Student: How does a binder grip a surface where long, positively charged side chains lie beside exposed aromatic rings? The charges want polar partners, while the rings want shelter from water.

Tutor: That is the problem this site poses on the phage head closure protein from Listeria, and our binder is a nanobody. Every structure and outcome here is a computer prediction, with no experimental confirmation.

Student: The target sequence is: MNWNDEVTLVSEKLVTDEIGNQIPQSTEIKILCEKKNVTRQEFYEASTSGFKPSLVLNIHGYEYGNQTKLIFENKRYVIIRTYSIDSERLELTCERDLGER

The starting nanobody is: QVQLQESGGGLVQAGGSLRLSCAASGSSSPVSYYDWDRQAPGKQRELVATIDDDGETQYADSVKGRFTISRDNAKNTVYLQMNSLKPEDTAVYYCNAYVDGRDGTYTEYWGQGTQVTVSS

The two are predicted to dock like this:
Amino acid sequence: MNWNDEVTLVSEKLVTDEIGNQIPQSTEIKILCEKKNVTRQEFYEASTSGFKPSLVLNIHGYEYGNQTKLIFENKRYVIIRTYSIDSERLELTCERDLGER
Amino acid sequence: QVQLQESGGGLVQAGGSLRLSCAASGSSSPVSYYDWDRQAPGKQRELVATIDDDGETQYADSVKGRFTISRDNAKNTVYLQMNSLKPEDTAVYYCNAYVDGRDGTYTEYWGQGTQVTVSS
Repeated sequence: MNWNDEVTLVSEKLVTDEIGNQIPQSTEIKILCEKKNVTRQEFYEASTSGFKPSLVLNIHGYEYGNQTKLIFENKRYVIIRTYSIDSERLELTCERDLGER
Repeated sequence: QVQLQESGGGLVQAGGSLRLSCAASGSSSPVSYYDWDRQAPGKQRELVATIDDDGETQYADSVKGRFTISRDNAKNTVYLQMNSLKPEDTAVYYCNAYVDGRDGTYTEYWGQGTQVTVSS
């Protein structure tokens, strides 16, 4: 395993401002990861659900806090699936995020 | 080994149009989908448009109605038609292709980018 890459896990939530508008607020945590290619199986499984997977990352499972988005290599992604490989490793399957503000 | 080459960038006045092309060479497999990204100085890289092998497209809100992505599979080429250009569209534009790697995975390839500059 090669844990030499870095990923930023992003949590977004809506907070209410002083006049009642909901605005997004994000928090970021940087962790180590291993980049994997999207497997043919993962591609087909995600595509039948309407997703376009383009990134797979392995991370240490204890570092994951149920974030829904991440930044990797200066690109934003949505986490569309998580899978526990074993007691230590968590696999994140991601698609590109079009919702950038 | 797949290589992507963008072309069609340049300087254009606001309100003008440009057509970007990105030719994929060296692939023995069809491209599954293409993306166009852009990055302006001091900004995060953003996804602009995507097109899959069925011809389905998606666009960032900032370009909807002005930009059109298309592909010509016989030429392994993706295009970005950019109309009604604004100074805010000034960026380096990158193409991306996802190709079946025959090792049971898909491999991502990027071009080196082409500059688009929109003057007011």

Numbering runs sequentially along each chain, with no antibody scheme. The first trial changes Y to R at position 33, in CDR1. The tyrosine rests on the target's F43 and hydrogen-bonds to its P53 backbone. What happens to predicted affinity?

Tutor: It rises, and we carry R33 forward. Arginine keeps both contacts, lies against the target's K52 and hydrogen-bonds to that backbone too. The binder's S32 and E56 also settle against the target's F43 and K52, respectively. A long stem tipped with hydrogen-bond donors probably suits this spot, despite the nearby positive charge.

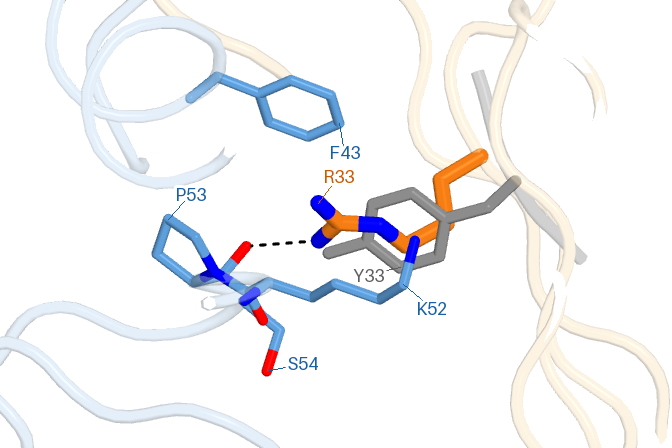
Y to R at position 33, with the old side chain gray, the new one orange and the target's F43, K52 and P53 blue. Dashes in these pictures mark polar contacts in a single prediction; the discussion ignores those that don't recur across predictions.

Student: In CDR2, E56 touches the target's K52 and forms a salt bridge with it. Would E to S at position 56 be preferred over the best design so far?

Tutor: No, neither is predicted to bind better, so E56 stays. Serine hydrogen-bonds to that lysine, which seems an adequate substitute.

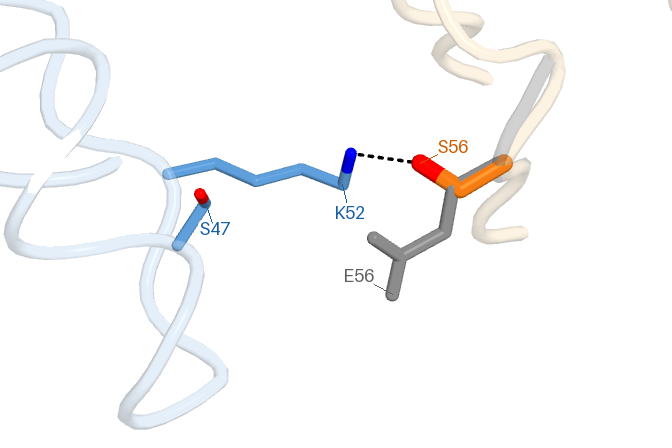
E to S at position 56, beside the target's S47 and K52.

Student: Our R33 contacts the target's F43, K52 and P53. Can R to G at position 33 out-bind the best design so far?

Tutor: No, it is predicted to fall far short. No reliable binding arrangement emerges, so there are no new contacts to describe. Removing the side chain presumably removes an anchor.

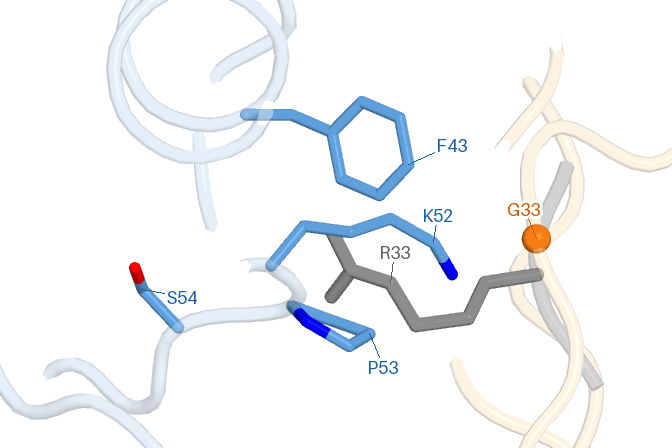
R to G at position 33, with the target's F43, K52 and P53.

Student: In CDR1, S32 leans on the target's F43. Might S to V at position 32 be expected to bind more poorly?

Tutor: No, predicted binding is similar, and we keep serine. Valine makes no consistent contact with the target, suggesting that serine's contact adds little in this design.

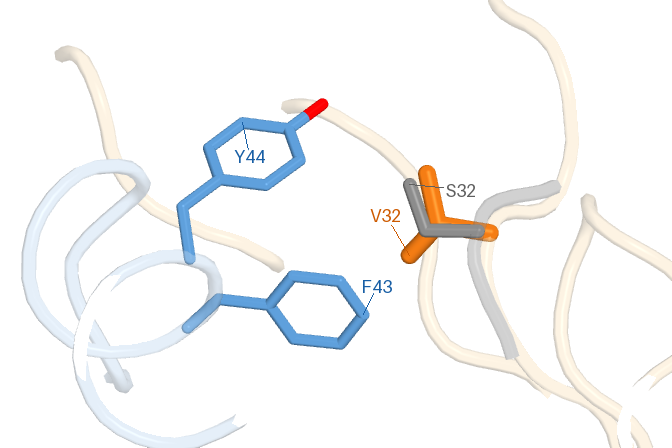
S to V at position 32, near the target's F43 and Y44.

Student: In CDR2, D52 forms a salt bridge with the target's K52. Would skipping D to S at position 52 mean missing a better binder?

Tutor: No, it is predicted to bind about the same, so D52 stays. Serine hydrogen-bonds to the lysine, while our R33 loses its bond to that residue's backbone. Our E56 may supply enough negative charge.

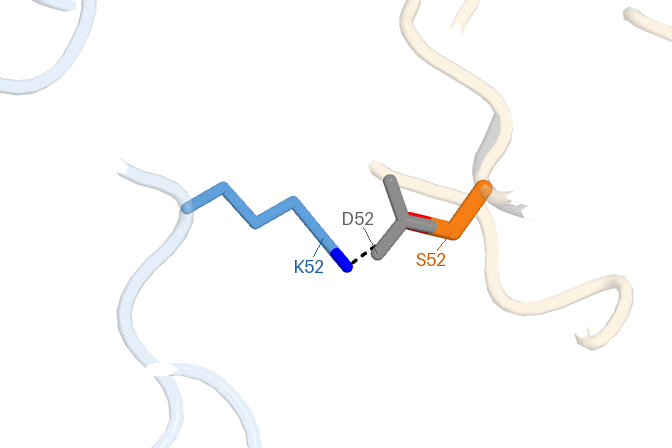
D to S at position 52, beside the target's K52.

Student: In CDR3, T105 lies along the target's N37, V38 and T39, hydrogen-bonding to N37. Is T to I at position 105 a gain-of-affinity edit?

Tutor: No, it reduces predicted affinity. Isoleucine touches only N37, without the hydrogen bond, and our E56 stops packing against the target's K52. Threonine's hydroxyl and compact shape probably fit this target loop better.

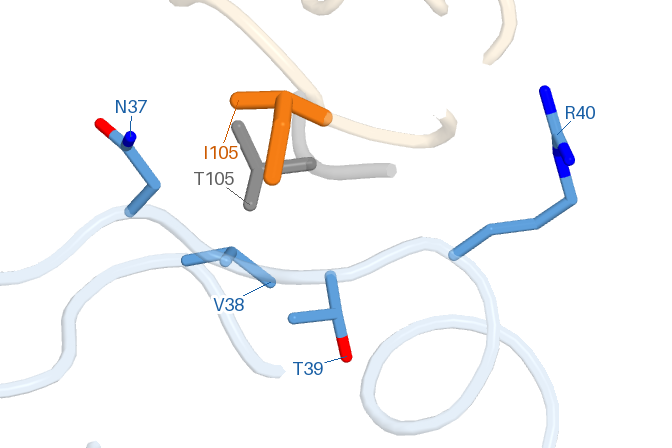
T to I at position 105, along the target's N37, V38 and T39.

Student: Its neighbor Y106 makes a backbone-to-backbone hydrogen bond with the target's V38, presses on R40, F43 and Y44, and hydrogen-bonds to Y44. How does Y to M at position 106 change predicted affinity?

Tutor: It rises, and M106 joins the best design so far. Methionine keeps the backbone bond and the packing on the target's R40 and F43, but loses Y44. Our D100 now packs against the target's R40, while our E56 loses its packing on K52. A flexible nonpolar chain may fit this helix more comfortably than a rigid ring.

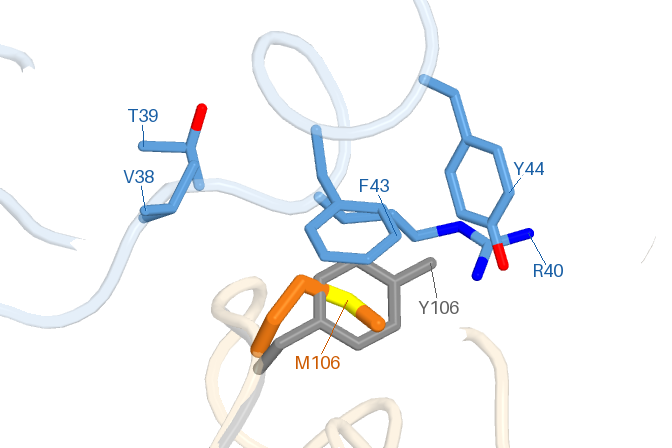
Y to M at position 106, with the target's V38, R40, F43 and Y44.

Student: Our S32 now touches the target's F43 and hydrogen-bonds to Y44. Would S to G at position 32 be preferred?

Tutor: Yes, it is predicted to bind better, so G32 is carried forward. Glycine only grazes those rings, but our D53 and M106 now pack on the target's Y44. D53 loses its hydrogen bond to that tyrosine, and our R33 loses its bond to the target's K52 backbone. Glycine's small size or backbone freedom may let its neighbors settle closer.

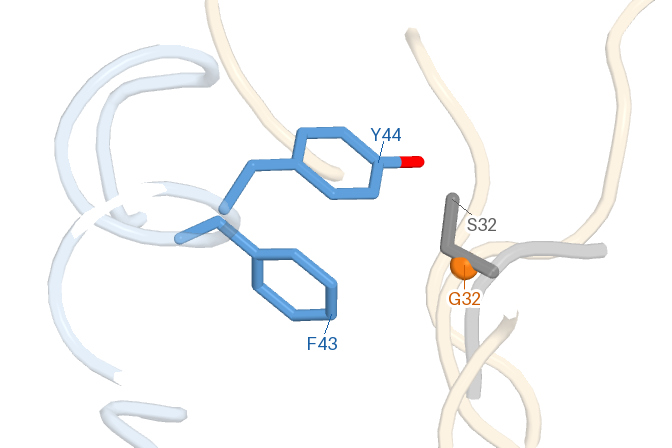
S to G at position 32, near the target's F43 and Y44.

Student: With glycine just brushing the target's F43 and Y44, can G to K at position 32 out-bind the best design so far?

Tutor: No, predicted binding is far weaker. Lysine packs on both rings and hydrogen-bonds to the target's Y44, but our D53 and M106 lose their packing there. It seems to displace contacts worth more than its own.

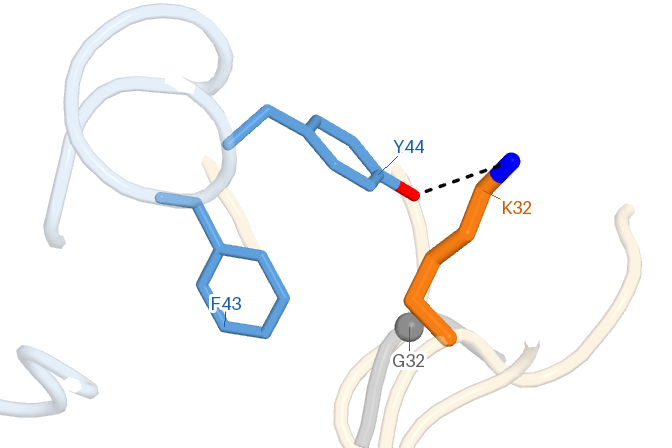
G to K at position 32, with the target's F43 and Y44.

Student: Our R33 packs on the target's F43 and K52, close to the lysine's like charge, and hydrogen-bonds to the P53 backbone. Might R to I at position 33 bind more poorly?

Tutor: Yes, much poorer binding is expected. Isoleucine packs on the same two residues but cannot make the hydrogen bond. Our D52 and E108 gain contacts, while our T50, D53 and Q58 lose some. Reaching the target's backbone apparently matters more than relieving repulsion, since both tyrosine and arginine can bond there.

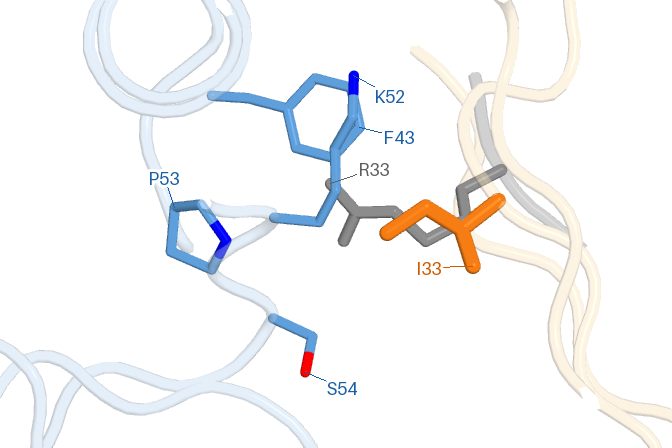
R to I at position 33, with the target's F43, K52 and P53.

Student: Our E56 still pairs with the target's K52. If I pass over E to D at position 56, do I miss a better binder?

Tutor: No, predicted binding is about equal, and glutamate stays. The shorter acid keeps the salt bridge, probably because lysine is flexible enough to meet it.

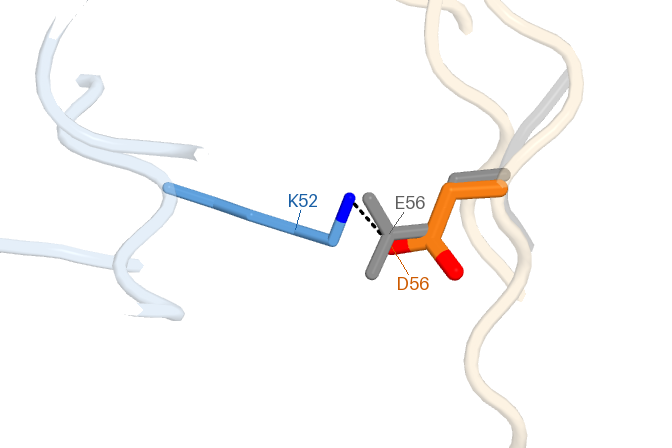
E to D at position 56, beside the target's K52.

Student: Does G to D at position 32, where glycine skims the target's F43 and Y44, gain affinity?

Tutor: No, predicted affinity falls. Aspartate contacts both rings and hydrogen-bonds to the target's Y44, which our D53 and M106 stop packing against. Our T50 also leaves the target's K52. Lysine caused similar losses, so crowding seems a likelier cause than charge.

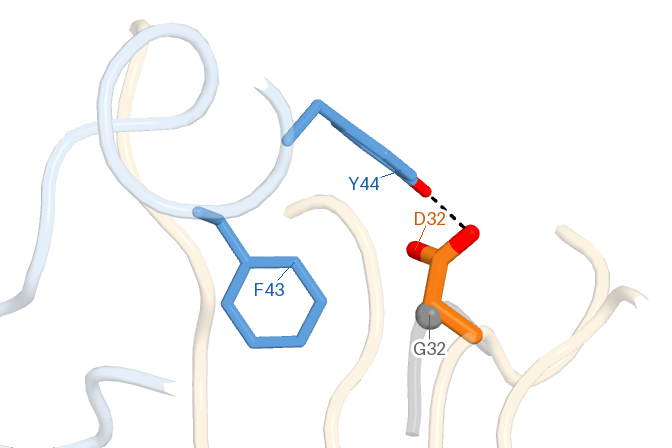
G to D at position 32, with the target's F43 and Y44.

Student: In CDR2, Q58 rests on the target's K52 and L98. What does Q to R at position 58 do to predicted affinity?

Tutor: It holds steady, so Q58 stays. Arginine keeps both contacts, hydrogen-bonds to the target's G50 backbone and forms a salt bridge with its E95. Our K64 also pairs with the target's E100. Repulsion from the target's K52, or the cost of shedding water, may cancel these additions.

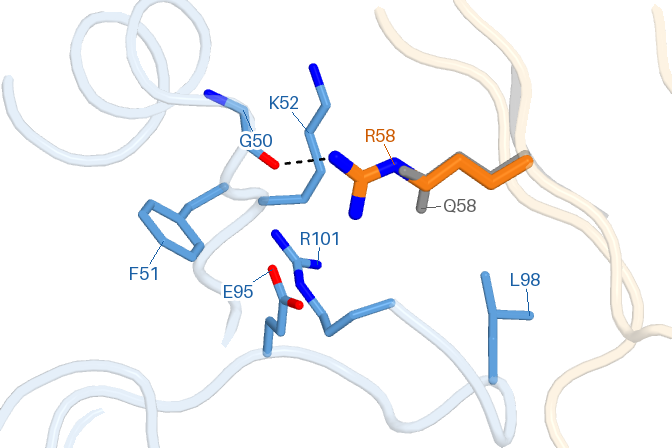
Q to R at position 58, with the target's G50, K52, E95 and L98.

Student: In CDR3, G104 makes a backbone-to-backbone hydrogen bond with the target's R40. Would G to Q at position 104 be preferred?

Tutor: No, the predictions favor neither, and glycine stays. Glutamine preserves that bond and adds another to the same arginine. The extra bond may simply replace one with water.

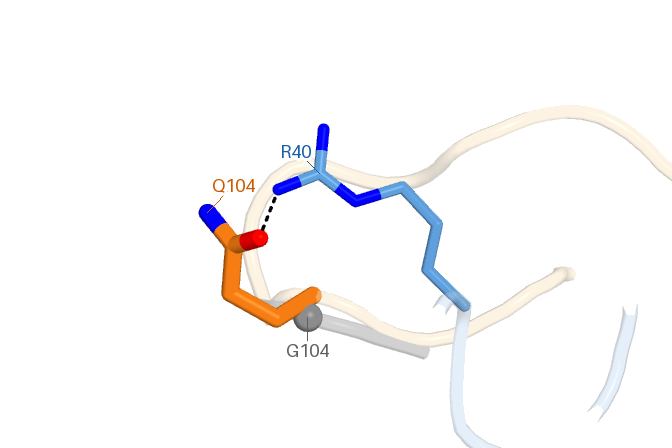
G to Q at position 104, beside the target's R40.

Student: In CDR1, D35 forms a salt bridge with the target's R96. Can D to N at position 35 out-bind the best design so far?

Tutor: No, the prediction is a tie, so we keep D35. Asparagine hardly reaches that arginine, but our framework D37 also pairs with it and may suffice.

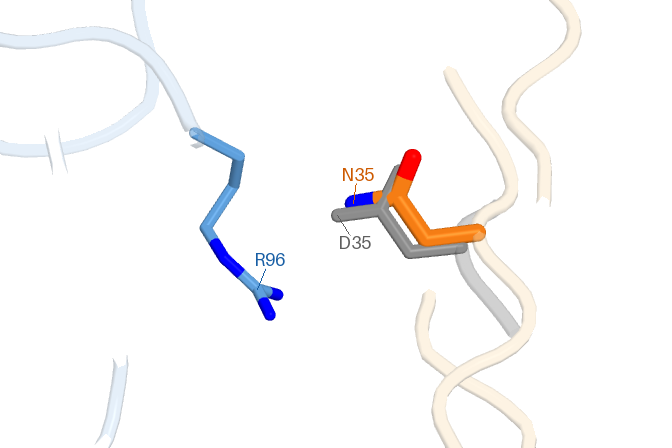
D to N at position 35, near the target's R96.

Student: Might D to E at position 52, lengthening an acid that pairs with the target's K52, weaken binding?

Tutor: No, similar binding is expected, and aspartate stays. Glutamate keeps the salt bridge and packs on the lysine, while our T50 loses contact with it. That looks like an even trade.

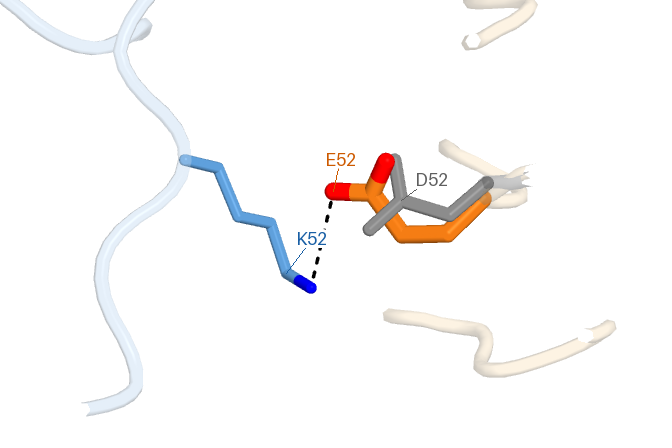
D to E at position 52, beside the target's K52.

Student: Our D52 keeps that salt bridge in the design carrying G32 and M106. Would skipping D to S at position 52 in this setting miss a better binder?

Tutor: No, predicted binding is again about the same, and D52 remains. Serine hydrogen-bonds to the target's K52, and our T50 loses its contact there. A neutral polar partner seems sufficient.

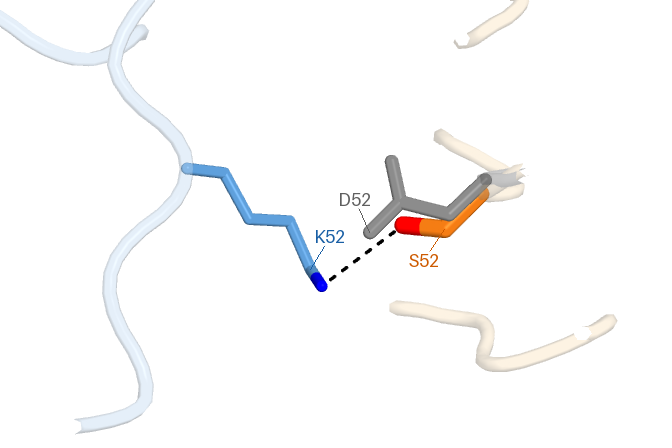
D to S at position 52, with the target's K52.

Student: Is G to V at position 32, replacing glycine's faint touch on the target's F43 and Y44, a gain in affinity?

Tutor: No, predicted affinity drops sharply. Valine packs on the target's R40 and F43. Our R33 loses its packing on the target's K52, and its backbone hydrogen bond moves from P53 to K52, among other shifts. The branched side chain may unseat this anchor. Valine matched serine earlier, but that was with Y106, and the comparison now is with glycine.

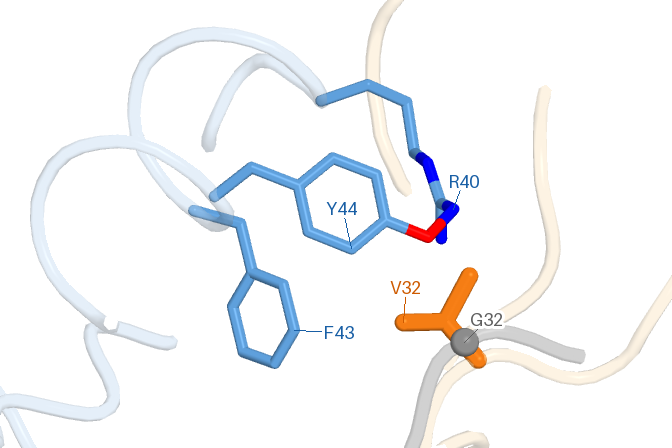
G to V at position 32, with the target's R40, F43 and Y44.

Student: In CDR3, D100 packs on the target's R40 and forms a salt bridge with it. How does D to W at position 100 affect predicted affinity?

Tutor: It falls steeply. Tryptophan spreads over the target's T39, R40 and F43 but gives up the salt bridge. Although a few contacts appear elsewhere, our R33 loses its packing on the target's F43 and K52 and its bond to P53. Lost charge and added bulk could both be responsible.

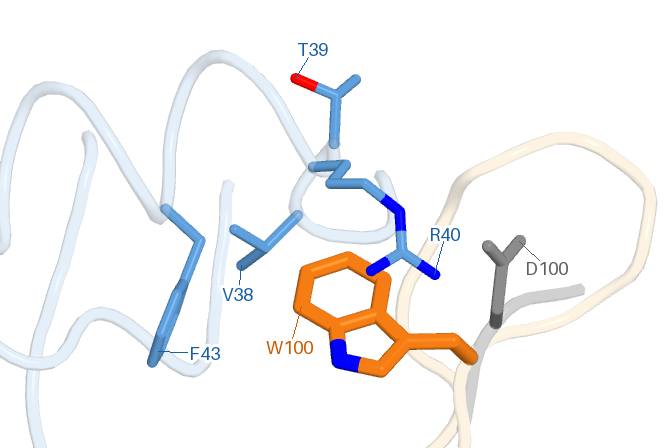
D to W at position 100, with the target's T39, R40 and F43.

Student: Which design is best overall?

Tutor: The one combining Y to R at position 33, Y to M at position 106 and S to G at position 32. It is predicted to bind far better than the start, with a confidently modelled interface.

Its sequence is: QVQLQESGGGLVQAGGSLRLSCAASGSSSPVGRYDWDRQAPGKQRELVATIDDDGETQYADSVKGRFTISRDNAKNTVYLQMNSLKPEDTAVYYCNAYVDGRDGTMTEYWGQGTQVTVSS

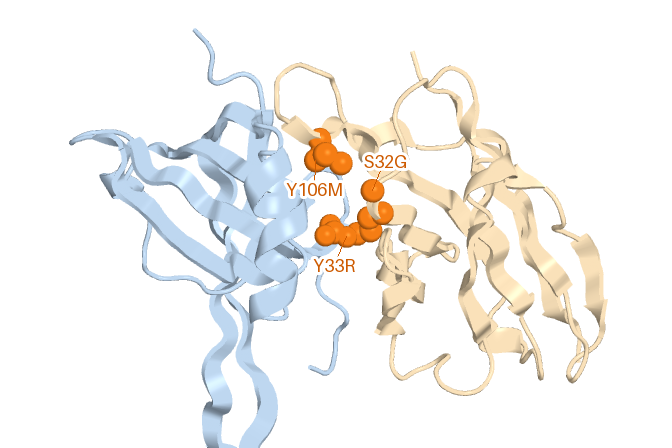
The final complex, with the target pale blue, the binder pale orange and side chains that differ from the start as orange spheres.

Student: So what does this target want from a binder?

Tutor: The predictions favor arginine at binder position 33, spanning the target's F43 and K52 to reach the P53 backbone. They favor flexible, nonpolar methionine at 106 against the target's helix, with glycine at 32 leaving room around F43 and Y44. In CDR3, they favor small, polar threonine at 105 for the target's N37 and aspartate at 100 for its R40, while the backbone at 104 and 106 bonds to the target's backbone.

Binder positions 35, 52, 56, 58 and 104 tolerate the polar replacements tried, one at a time, without predicted gain. Framework contacts with the target's N74, K75, R96 and L98 remain untested. The predictions argue against adding a side chain at 32, putting short nonpolar residues at 33, or replacing the polar groups at 100 and 105 with larger hydrophobic ones.